Interviewer: The target is the Knr4/Smi1-like domain-containing protein from Flavobacteriales.

Target sequence: MKTEITESENSITLADIQNVETEFNFTMPENLKKLYLKYNGGVVGDGYYEINSIKYGQVKIEDTIDSLQITEKHIPREYLPFASTAVGHILCIYIGNDSKKGQIYLFRYDEMEPTFYSKTLEEFFKINSIDDL

Starting minibinder: MKKLTKKQFLDVFRMISDLARKEAPKEQFKEKLEEMLKNLPEEVREILKKEGYSEEDIESIRKDLLEFFKRHYDEF

Modelled complex:
Amino acid sequence: MKTEITESENSITLADIQNVETEFNFTMPENLKKLYLKYNGGVVGDGYYEINSIKYGQVKIEDTIDSLQITEKHIPREYLPFASTAVGHILCIYIGNDSKKGQIYLFRYDEMEPTFYSKTLEEFFKINSIDDL
Amino acid sequence: MKKLTKKQFLDVFRMISDLARKEAPKEQFKEKLEEMLKNLPEEVREILKKEGYSEEDIESIRKDLLEFFKRHYDEF
């Protein structure tokens, strides 16, 4: 069974991603950039997960960073949010410069600590490469 | 029959999930959510009516939401 992403927002460019990186002072992992260049957000499979969009759409990465990381400070900056679950938990890719880099973590609404979710973004999608989407 | 897109379906599910989270302590969240999916909150019904869904459409949506809940129960 192949993981599908549907109902993506309008396509974006590398420059659009670079604008977000500059505005919020982070470097997006290359595999996540590849995902966004192919699918700007969207619904994963039957919809338990939704990928946040960039630039276009109602639930954007920019807004999530601003609210959860900057204003509320609930998610540390080392955890880059990129998706949510149907019940509002937040999925992040770790971007800190240590052994956790590239790993996927879940932030549940009422928990202080993230939960390890998968070793890589590709494992999260159950694929070998983003090209397989 | 009028159908929700995947994003609209998830928006409705998320709305009900948010209501359940507000109305029940953490330990009772899943039970409260299931309760609301078995008998949709009036607020949710009214939103669907305003969007043009019939009572038959709303009941079909409710059943699909409950099935989605059951399918993903262990992930909440």

Designer: All structures and binding effects here are predicted, not measured.

Interviewer: The first round is p.Lys7His. In the binder's first helix, Lys7 touches target Glu7 and Val43 and forms a salt bridge with Glu9. Does the swap improve predicted affinity?

Designer: No, predicted affinity is poorer, so the starting design remains our reference, the best so far. Histidine hydrogen-bonds to target Glu7 and Glu50 but loses the salt bridge. Its ring may fit less comfortably, though the contacts don't settle the cause.

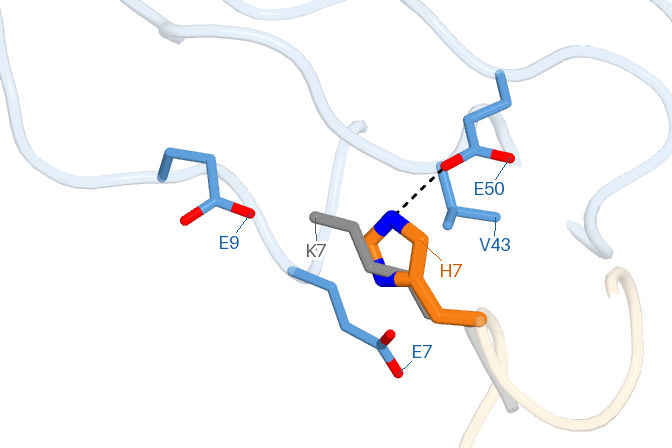
The p.Lys7His swap, old side chain gray and new orange, with target Glu7, Glu9, Val43 and Glu50 in blue. Here and below, any dashes link polar atoms that lie close in one sampled model; only those that persist from model to model count as bonds in the text.

Interviewer: Next come p.Leu10Met, p.Arg21Ser and p.Phe68Tyr. Binder Leu10 touches target Val43 and Gly47, Arg21 meets target Val87 and Tyr109, and Phe68, in helix four, covers target Asp46, Gly47, Tyr48 and Ala86. Would these improve the binder?

Designer: Probably not; it looks far worse. No reliable bound arrangement emerges. Disturbing three contact points may be too much, but no single swap can be blamed.

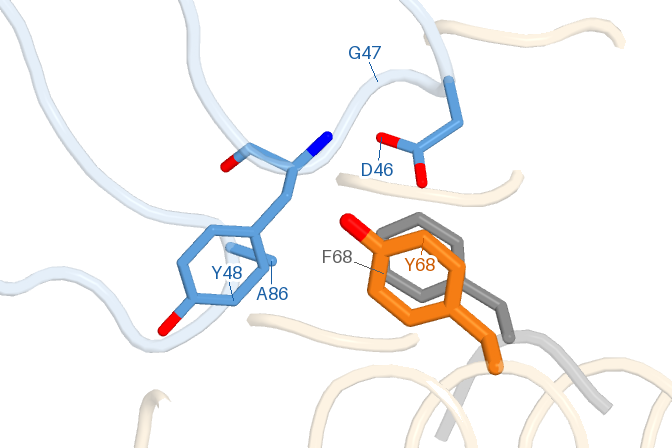
The p.Phe68Tyr swap beside target Asp46, Gly47, Tyr48 and Ala86.

Interviewer: Now p.Thr5Val, p.Phe13Met and p.Phe68Arg. Binder Thr5, in a loop, grazes target Glu7, while both phenylalanines touch target Ala86. Would this mature affinity?

Designer: No, it sharply erodes predicted affinity, and the binder's placement becomes uncertain. Removing two aromatic rings may strip away needed packing, although the swaps' effects are inseparable.

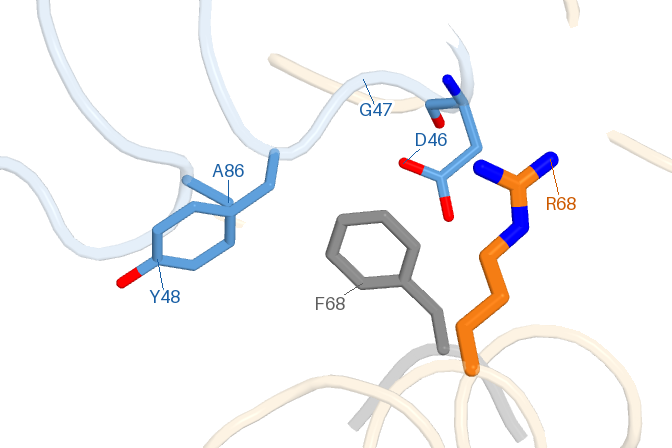
The p.Phe68Arg swap, overlaid on the earlier pose, with target Asp46, Gly47, Tyr48 and Ala86.

Interviewer: Take p.Phe76Ile. The binder's terminal Phe76 rests against target Tyr48 and Val87, its backbone hydrogen-bonding to Arg108. Is the variant stronger or weaker?

Designer: A stronger binder by prediction, and the new reference. Isoleucine keeps both packing partners without that hydrogen bond. Binder Phe13 gains target Val87 and binder Lys7 pairs with target Glu50, while hydrogen bonds to target Glu7 disappear. A smaller hydrophobic side chain may let the binder settle better.

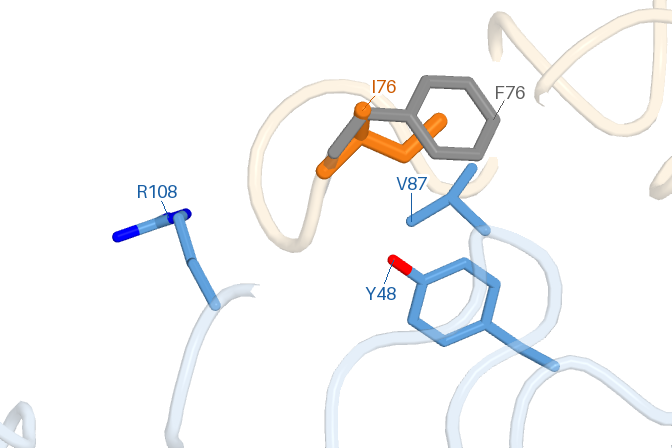
The p.Phe76Ile swap with target Tyr48, Val87 and Arg108.

Interviewer: Consider p.Leu10Asn, p.Arg21Asp and p.His72Gly. Binder Leu10 touches target Gly47, Arg21 meets target Val87 and Tyr109, and His72 hydrogen-bonds to target Asp46 and leans on Tyr48. A help, a hindrance, or neither?

Designer: A large predicted hindrance, with no dependable docking. Asparagine gives up hydrophobic surface, aspartate reverses a charge, and glycine can loosen a helix. Any of these could contribute.

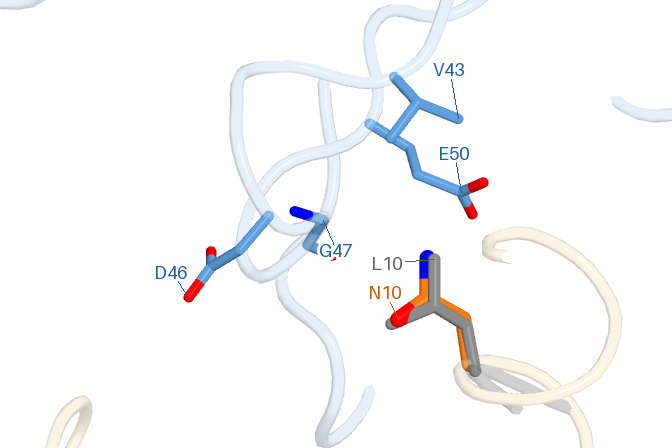
The p.Leu10Asn swap, overlaid on the earlier pose, with target Val43, Asp46, Gly47 and Glu50.

Interviewer: What about p.Arg21His alone? That first-helix arginine hydrogen-bonds to the backbone of target Val87 and lies against Tyr109. Is the change neutral?

Designer: Yes, it is predicted to be neutral, so arginine stays. Histidine keeps the contact with target Tyr109 but loses the hydrogen bond, suggesting that bond is dispensable.

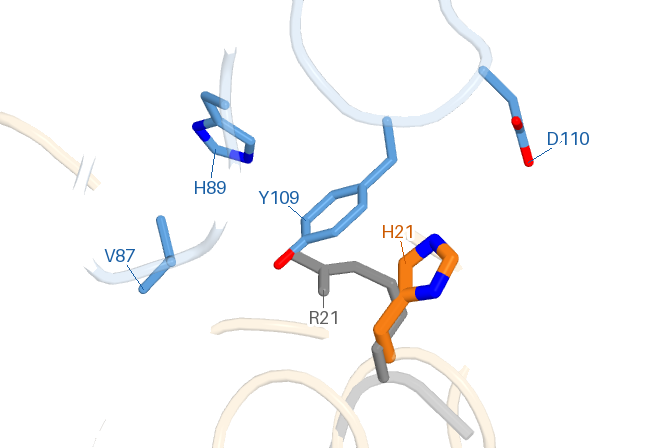
The p.Arg21His swap with target Val87, His89, Tyr109 and Asp110.

Interviewer: Then p.Glu75Asp, in helix four. Binder Glu75 meets target Tyr48 through packing and a backbone hydrogen bond. Does shortening it improve affinity?

Designer: No, computed affinity is about equal, and glutamate stays. Aspartate still touches target Tyr48 without the bond. Binder Lys7 loses its salt bridge to target Glu50, while the binder's Ile76 backbone bonds to target Arg108, perhaps compensating.

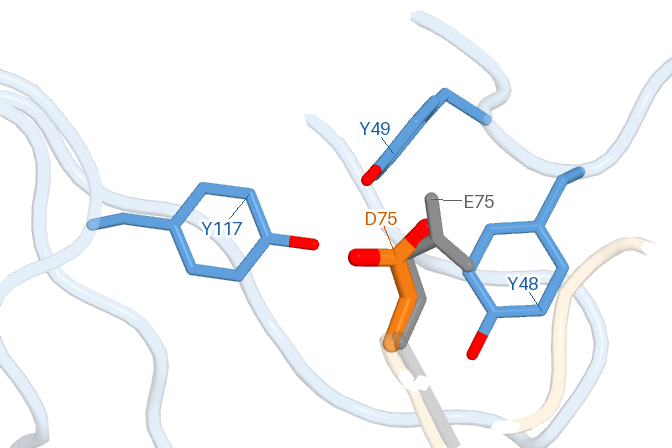
The p.Glu75Asp swap with target Tyr48, Tyr49 and Tyr117.

Interviewer: This round combines p.Phe9Met, p.Phe68Met and p.Arg71Glu. Binder Phe9 has no consistent target contact, Phe68 covers target Asp46 through Tyr48 plus Ala86, and Arg71 forms a salt bridge with target Asp46. Would these make the binder better?

Designer: Probably, yes; the prediction improves, and all three enter the reference. Binder Met68 keeps target Asp46 through Tyr48, while binder Met9 and Glu71 make no lasting contact. Binder Lys6 and Lys7 gain packing against target Asp46 and Val43, respectively. The salt bridge seems expendable here, but no swap earns individual credit.

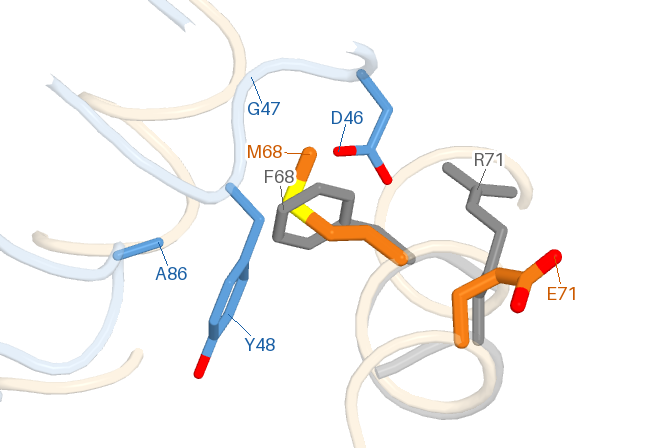
The p.Phe68Met and p.Arg71Glu swaps with target Asp46, Gly47, Tyr48 and Ala86.

Interviewer: Next is p.Ile76Glu. In this reference, binder Ile76 touches target Tyr48 and Val87, and its backbone bonds to Arg108. Is this affinity-maturing?

Designer: No, modelled affinity falls steeply. Glutamate loses both packing partners and only brushes target Arg108. Binder Arg14 also leaves target Val87 for Glu50 and Ser84. A charged group probably suits this hydrophobic patch poorly.

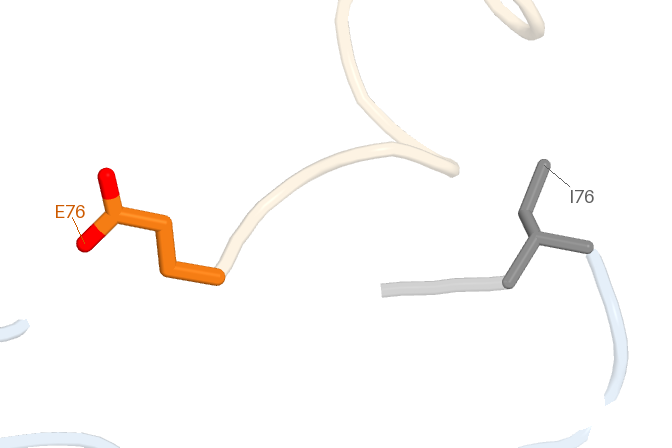
The p.Ile76Glu swap, with the old binder overlaid on the new pose.

Interviewer: Now p.Leu10His, in the first helix. The leucine currently sits against target Gly47, Glu50 and Ala86. Stronger than the reference, or weaker?

Designer: Stronger, according to the prediction, and it is carried forward. Histidine hydrogen-bonds to the backbones of target Gly47 and Tyr48 and nestles against Glu50, Thr85 and Ala86. Its flat ring may fill this site better; the hydrogen bonds need not be the cause.

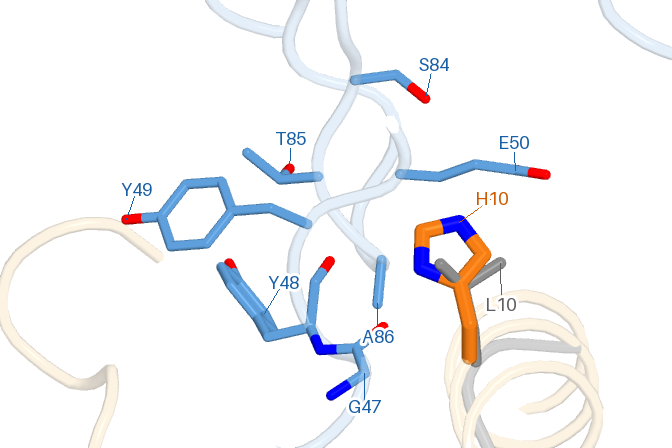
The p.Leu10His swap with target Gly47, Tyr48, Glu50, Thr85 and Ala86.

Interviewer: Take p.Phe13Tyr, p.Lys26Glu and p.Leu33Ile. Binder Phe13 contacts target Tyr48, Ala86 and Val87. The binder's loop residue Lys26 skims target Tyr109 through Glu111, and its second-helix Leu33 grazes target Val87. Help or hindrance?

Designer: Neither, really, in the prediction, so the reference stands. Tyrosine keeps the same partners and isoleucine remains peripheral. Glutamate sits near the like-charged target Asp110, a possible cost that new hydrogen bonds elsewhere may offset.

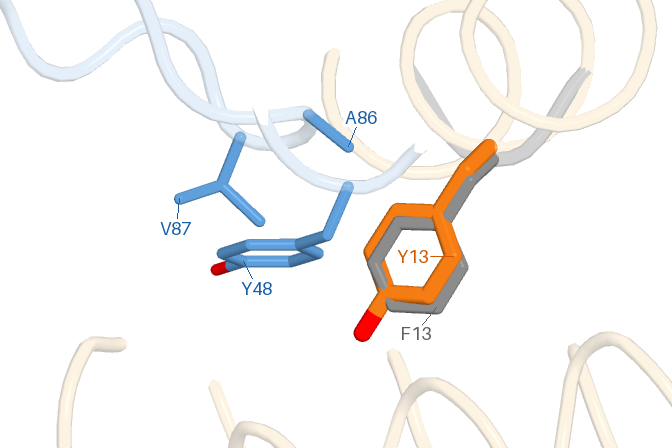
The p.Phe13Tyr swap with target Tyr48, Ala86 and Val87.

Interviewer: And p.Lys6Tyr? This first-helix lysine forms a salt bridge with target Glu4, hydrogen-bonds with Glu7 and Gly45, and touches Asp46. Is that swap neutral?

Designer: Yes, neutral as modelled, and lysine stays. Tyrosine retains only the backbone bond to target Glu7 and packing against Asp46, so the lysine's charge appears to add little.

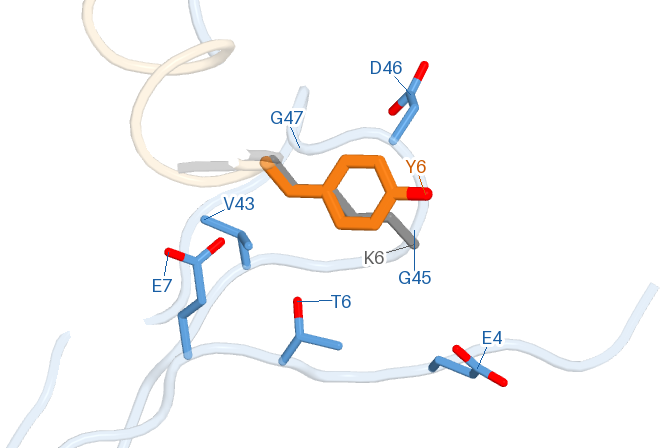
The p.Lys6Tyr swap with target Glu4, Glu7, Gly45 and Asp46.

Interviewer: In the binder's second helix, p.Phe29Val replaces a ring that touches target Val87. Does affinity improve?

Designer: No, expected affinity is about equal, so phenylalanine stays. Valine hardly reaches target Tyr109, and binder Arg21 loses its bond to target Val87, while binder Lys26 gains target Asp110. The ring's contact seems secondary.

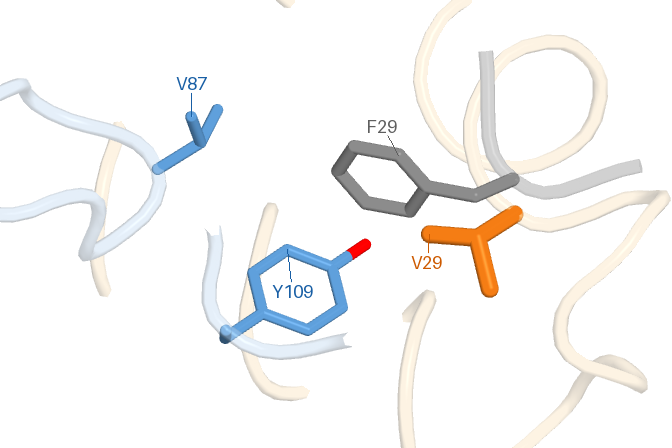
The p.Phe29Val swap with target Val87 and Tyr109.

Interviewer: Now p.Val12Leu, p.Ser17Met and p.Ile76Phe. Binder Val12 has no regular target partner, Ser17 touches target Val87, and Ile76 meets target Tyr48, Val87 and Arg108. Would this make a better binder?

Designer: Probably not; it looks worse. Leucine stays off the interface, and methionine and phenylalanine keep the packing partners, but the terminal backbone bond goes. Binder Arg14 and Phe29 both lose target Val87. Crowding there is plausible and fits the earlier preference for isoleucine, though no swap is isolated.

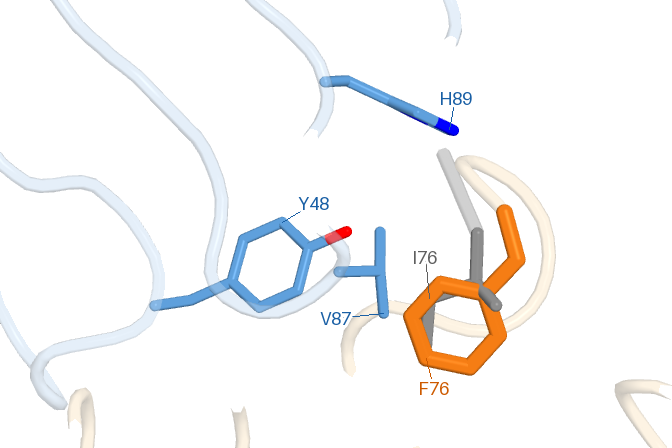
The p.Ile76Phe swap with target Tyr48, Val87 and His89.

Interviewer: Next, p.Lys7Ile. Binder Lys7 now lies against target Glu7, Val43 and Glu50, forming a salt bridge with Glu50. Would the swap mature affinity?

Designer: No, predicted affinity stays flat, and lysine remains. Isoleucine keeps all three partners and the backbone bond to target Glu7. Packing may therefore matter more here than charge.

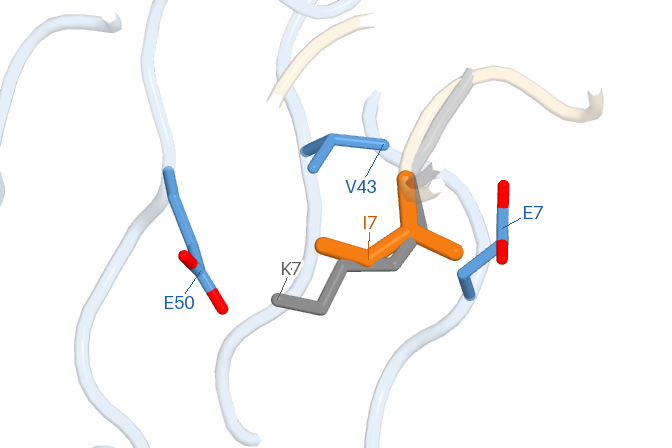
The p.Lys7Ile swap with target Glu7, Val43 and Glu50.

Interviewer: Consider p.Lys6Arg, p.Arg14Leu and p.Ile76Leu. Binder Lys6 pairs with target Glu4, Arg14 lies along target Ala86 through Gly88, and Ile76 rests on target Tyr48 and Val87. Stronger or weaker?

Designer: Neither; it is predicted to bind equivalently, leaving the reference unchanged. Binder Arg6 and Leu76 reproduce the old contacts, probably because their chemistry is similar. Binder Leu14 keeps target Ala86 and Val87 and adds a bond between its backbone and Ala86's.

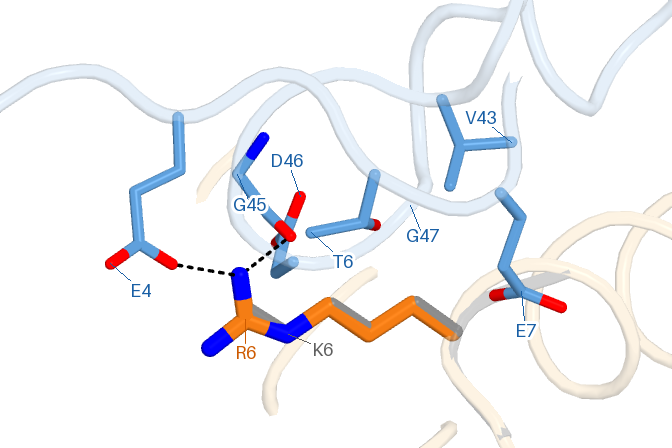
The p.Lys6Arg swap with target Glu4, Glu7, Gly45 and Asp46.

Interviewer: Then p.Lys6Trp, p.Ser17Pro and p.Asp74Trp. Binder Lys6 engages target Glu4, Glu7, Gly45 and Asp46, Ser17 touches target Val87, and Asp74 grazes target Arg108. Your verdict?

Designer: A major hindrance to modelled binding. The binder shifts, neither tryptophan makes firm contact, and proline meets target Tyr109. Binder Phe13 loses target Ala86 and Val87. Proline may distort the first helix, although the bulky tryptophans could also contribute.

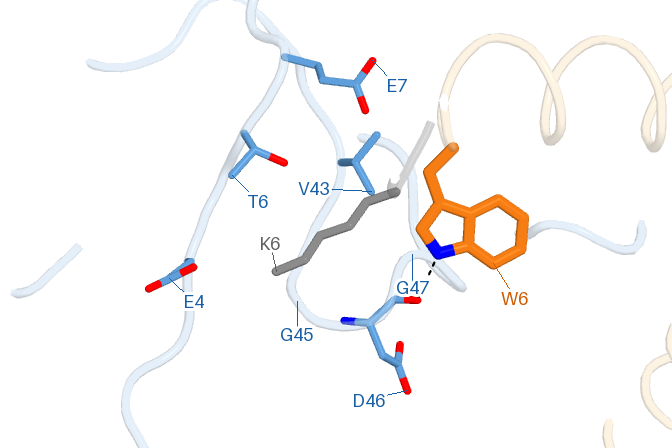
The p.Lys6Trp swap with target Glu4, Glu7, Val43 and Asp46.

Interviewer: What about p.His10Phe? Binder His10 bonds to the backbones of target Gly47 and Tyr48 and touches Glu50, Thr85 and Ala86. Is the change neutral?

Designer: Yes, neutral by prediction, so histidine stays. Phenylalanine loses the hydrogen bonds but lies against target Gly47 through Glu50, Thr85 and Ala86. Either ring seems to fill the site, with broader packing perhaps replacing the bonds.

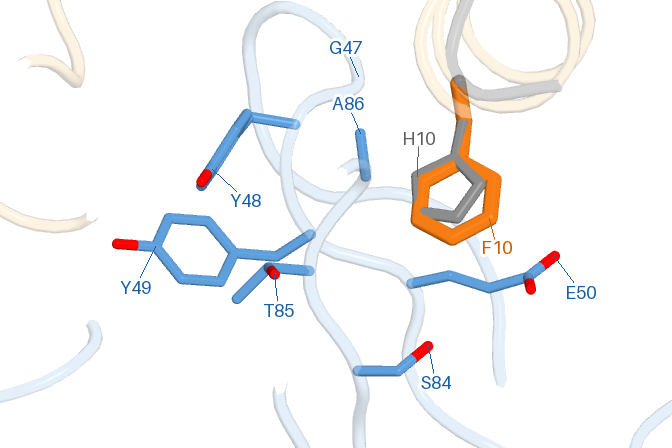
The p.His10Phe swap with target Gly47 through Glu50, Thr85 and Ala86.

Interviewer: Which design comes out best overall?

Designer: The one carrying p.Phe9Met, p.Leu10His, p.Phe68Met, p.Arg71Glu and p.Phe76Ile. It is predicted to bind far better than the start, with a confidently modelled interface.

Final sequence: MKKLTKKQMHDVFRMISDLARKEAPKEQFKEKLEEMLKNLPEEVREILKKEGYSEEDIESIRKDLLEMFKEHYDEI

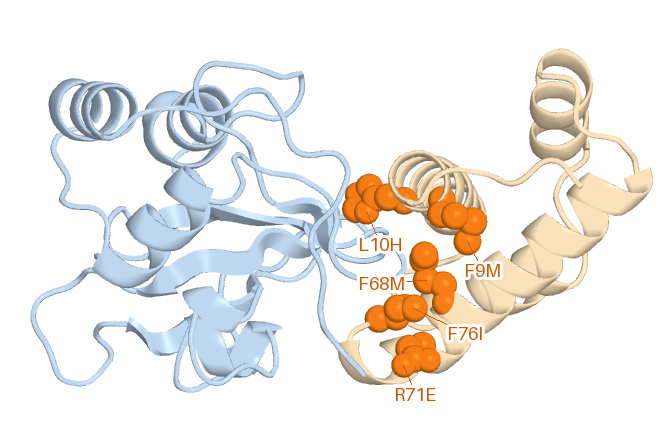
The final complex, target pale blue and binder pale orange, with side chains that differ from the start as orange spheres.

Interviewer: So what does this target want from a binder?

Designer: The predictions favor close packing around two target stretches, Asp46 through Glu50 and Thr85 through Val87. The clearest preferences are a ring at binder position 10, histidine or phenylalanine, and a branched hydrophobic side chain at 76, where isoleucine beats phenylalanine and leucine is tolerated in combination.

Binder position 13 adds aromatic packing, and methionine at 68 is favored alongside Met9 and Glu71. Binder Ser17 sits against target Val87, while binder His72 and Glu75 both contact target Tyr48, though their individual importance is unproven. Binder positions 6, 7, 21, 29 and 75 each accept a single swap, and several salt bridges appear optional.

The predictions disfavor glutamate at binder position 76 and histidine at 7. With less certainty about the culprit, they also disfavor combinations that put proline or methionine at 17, or that change 10 with 21, or 13 with 68, alongside another swap.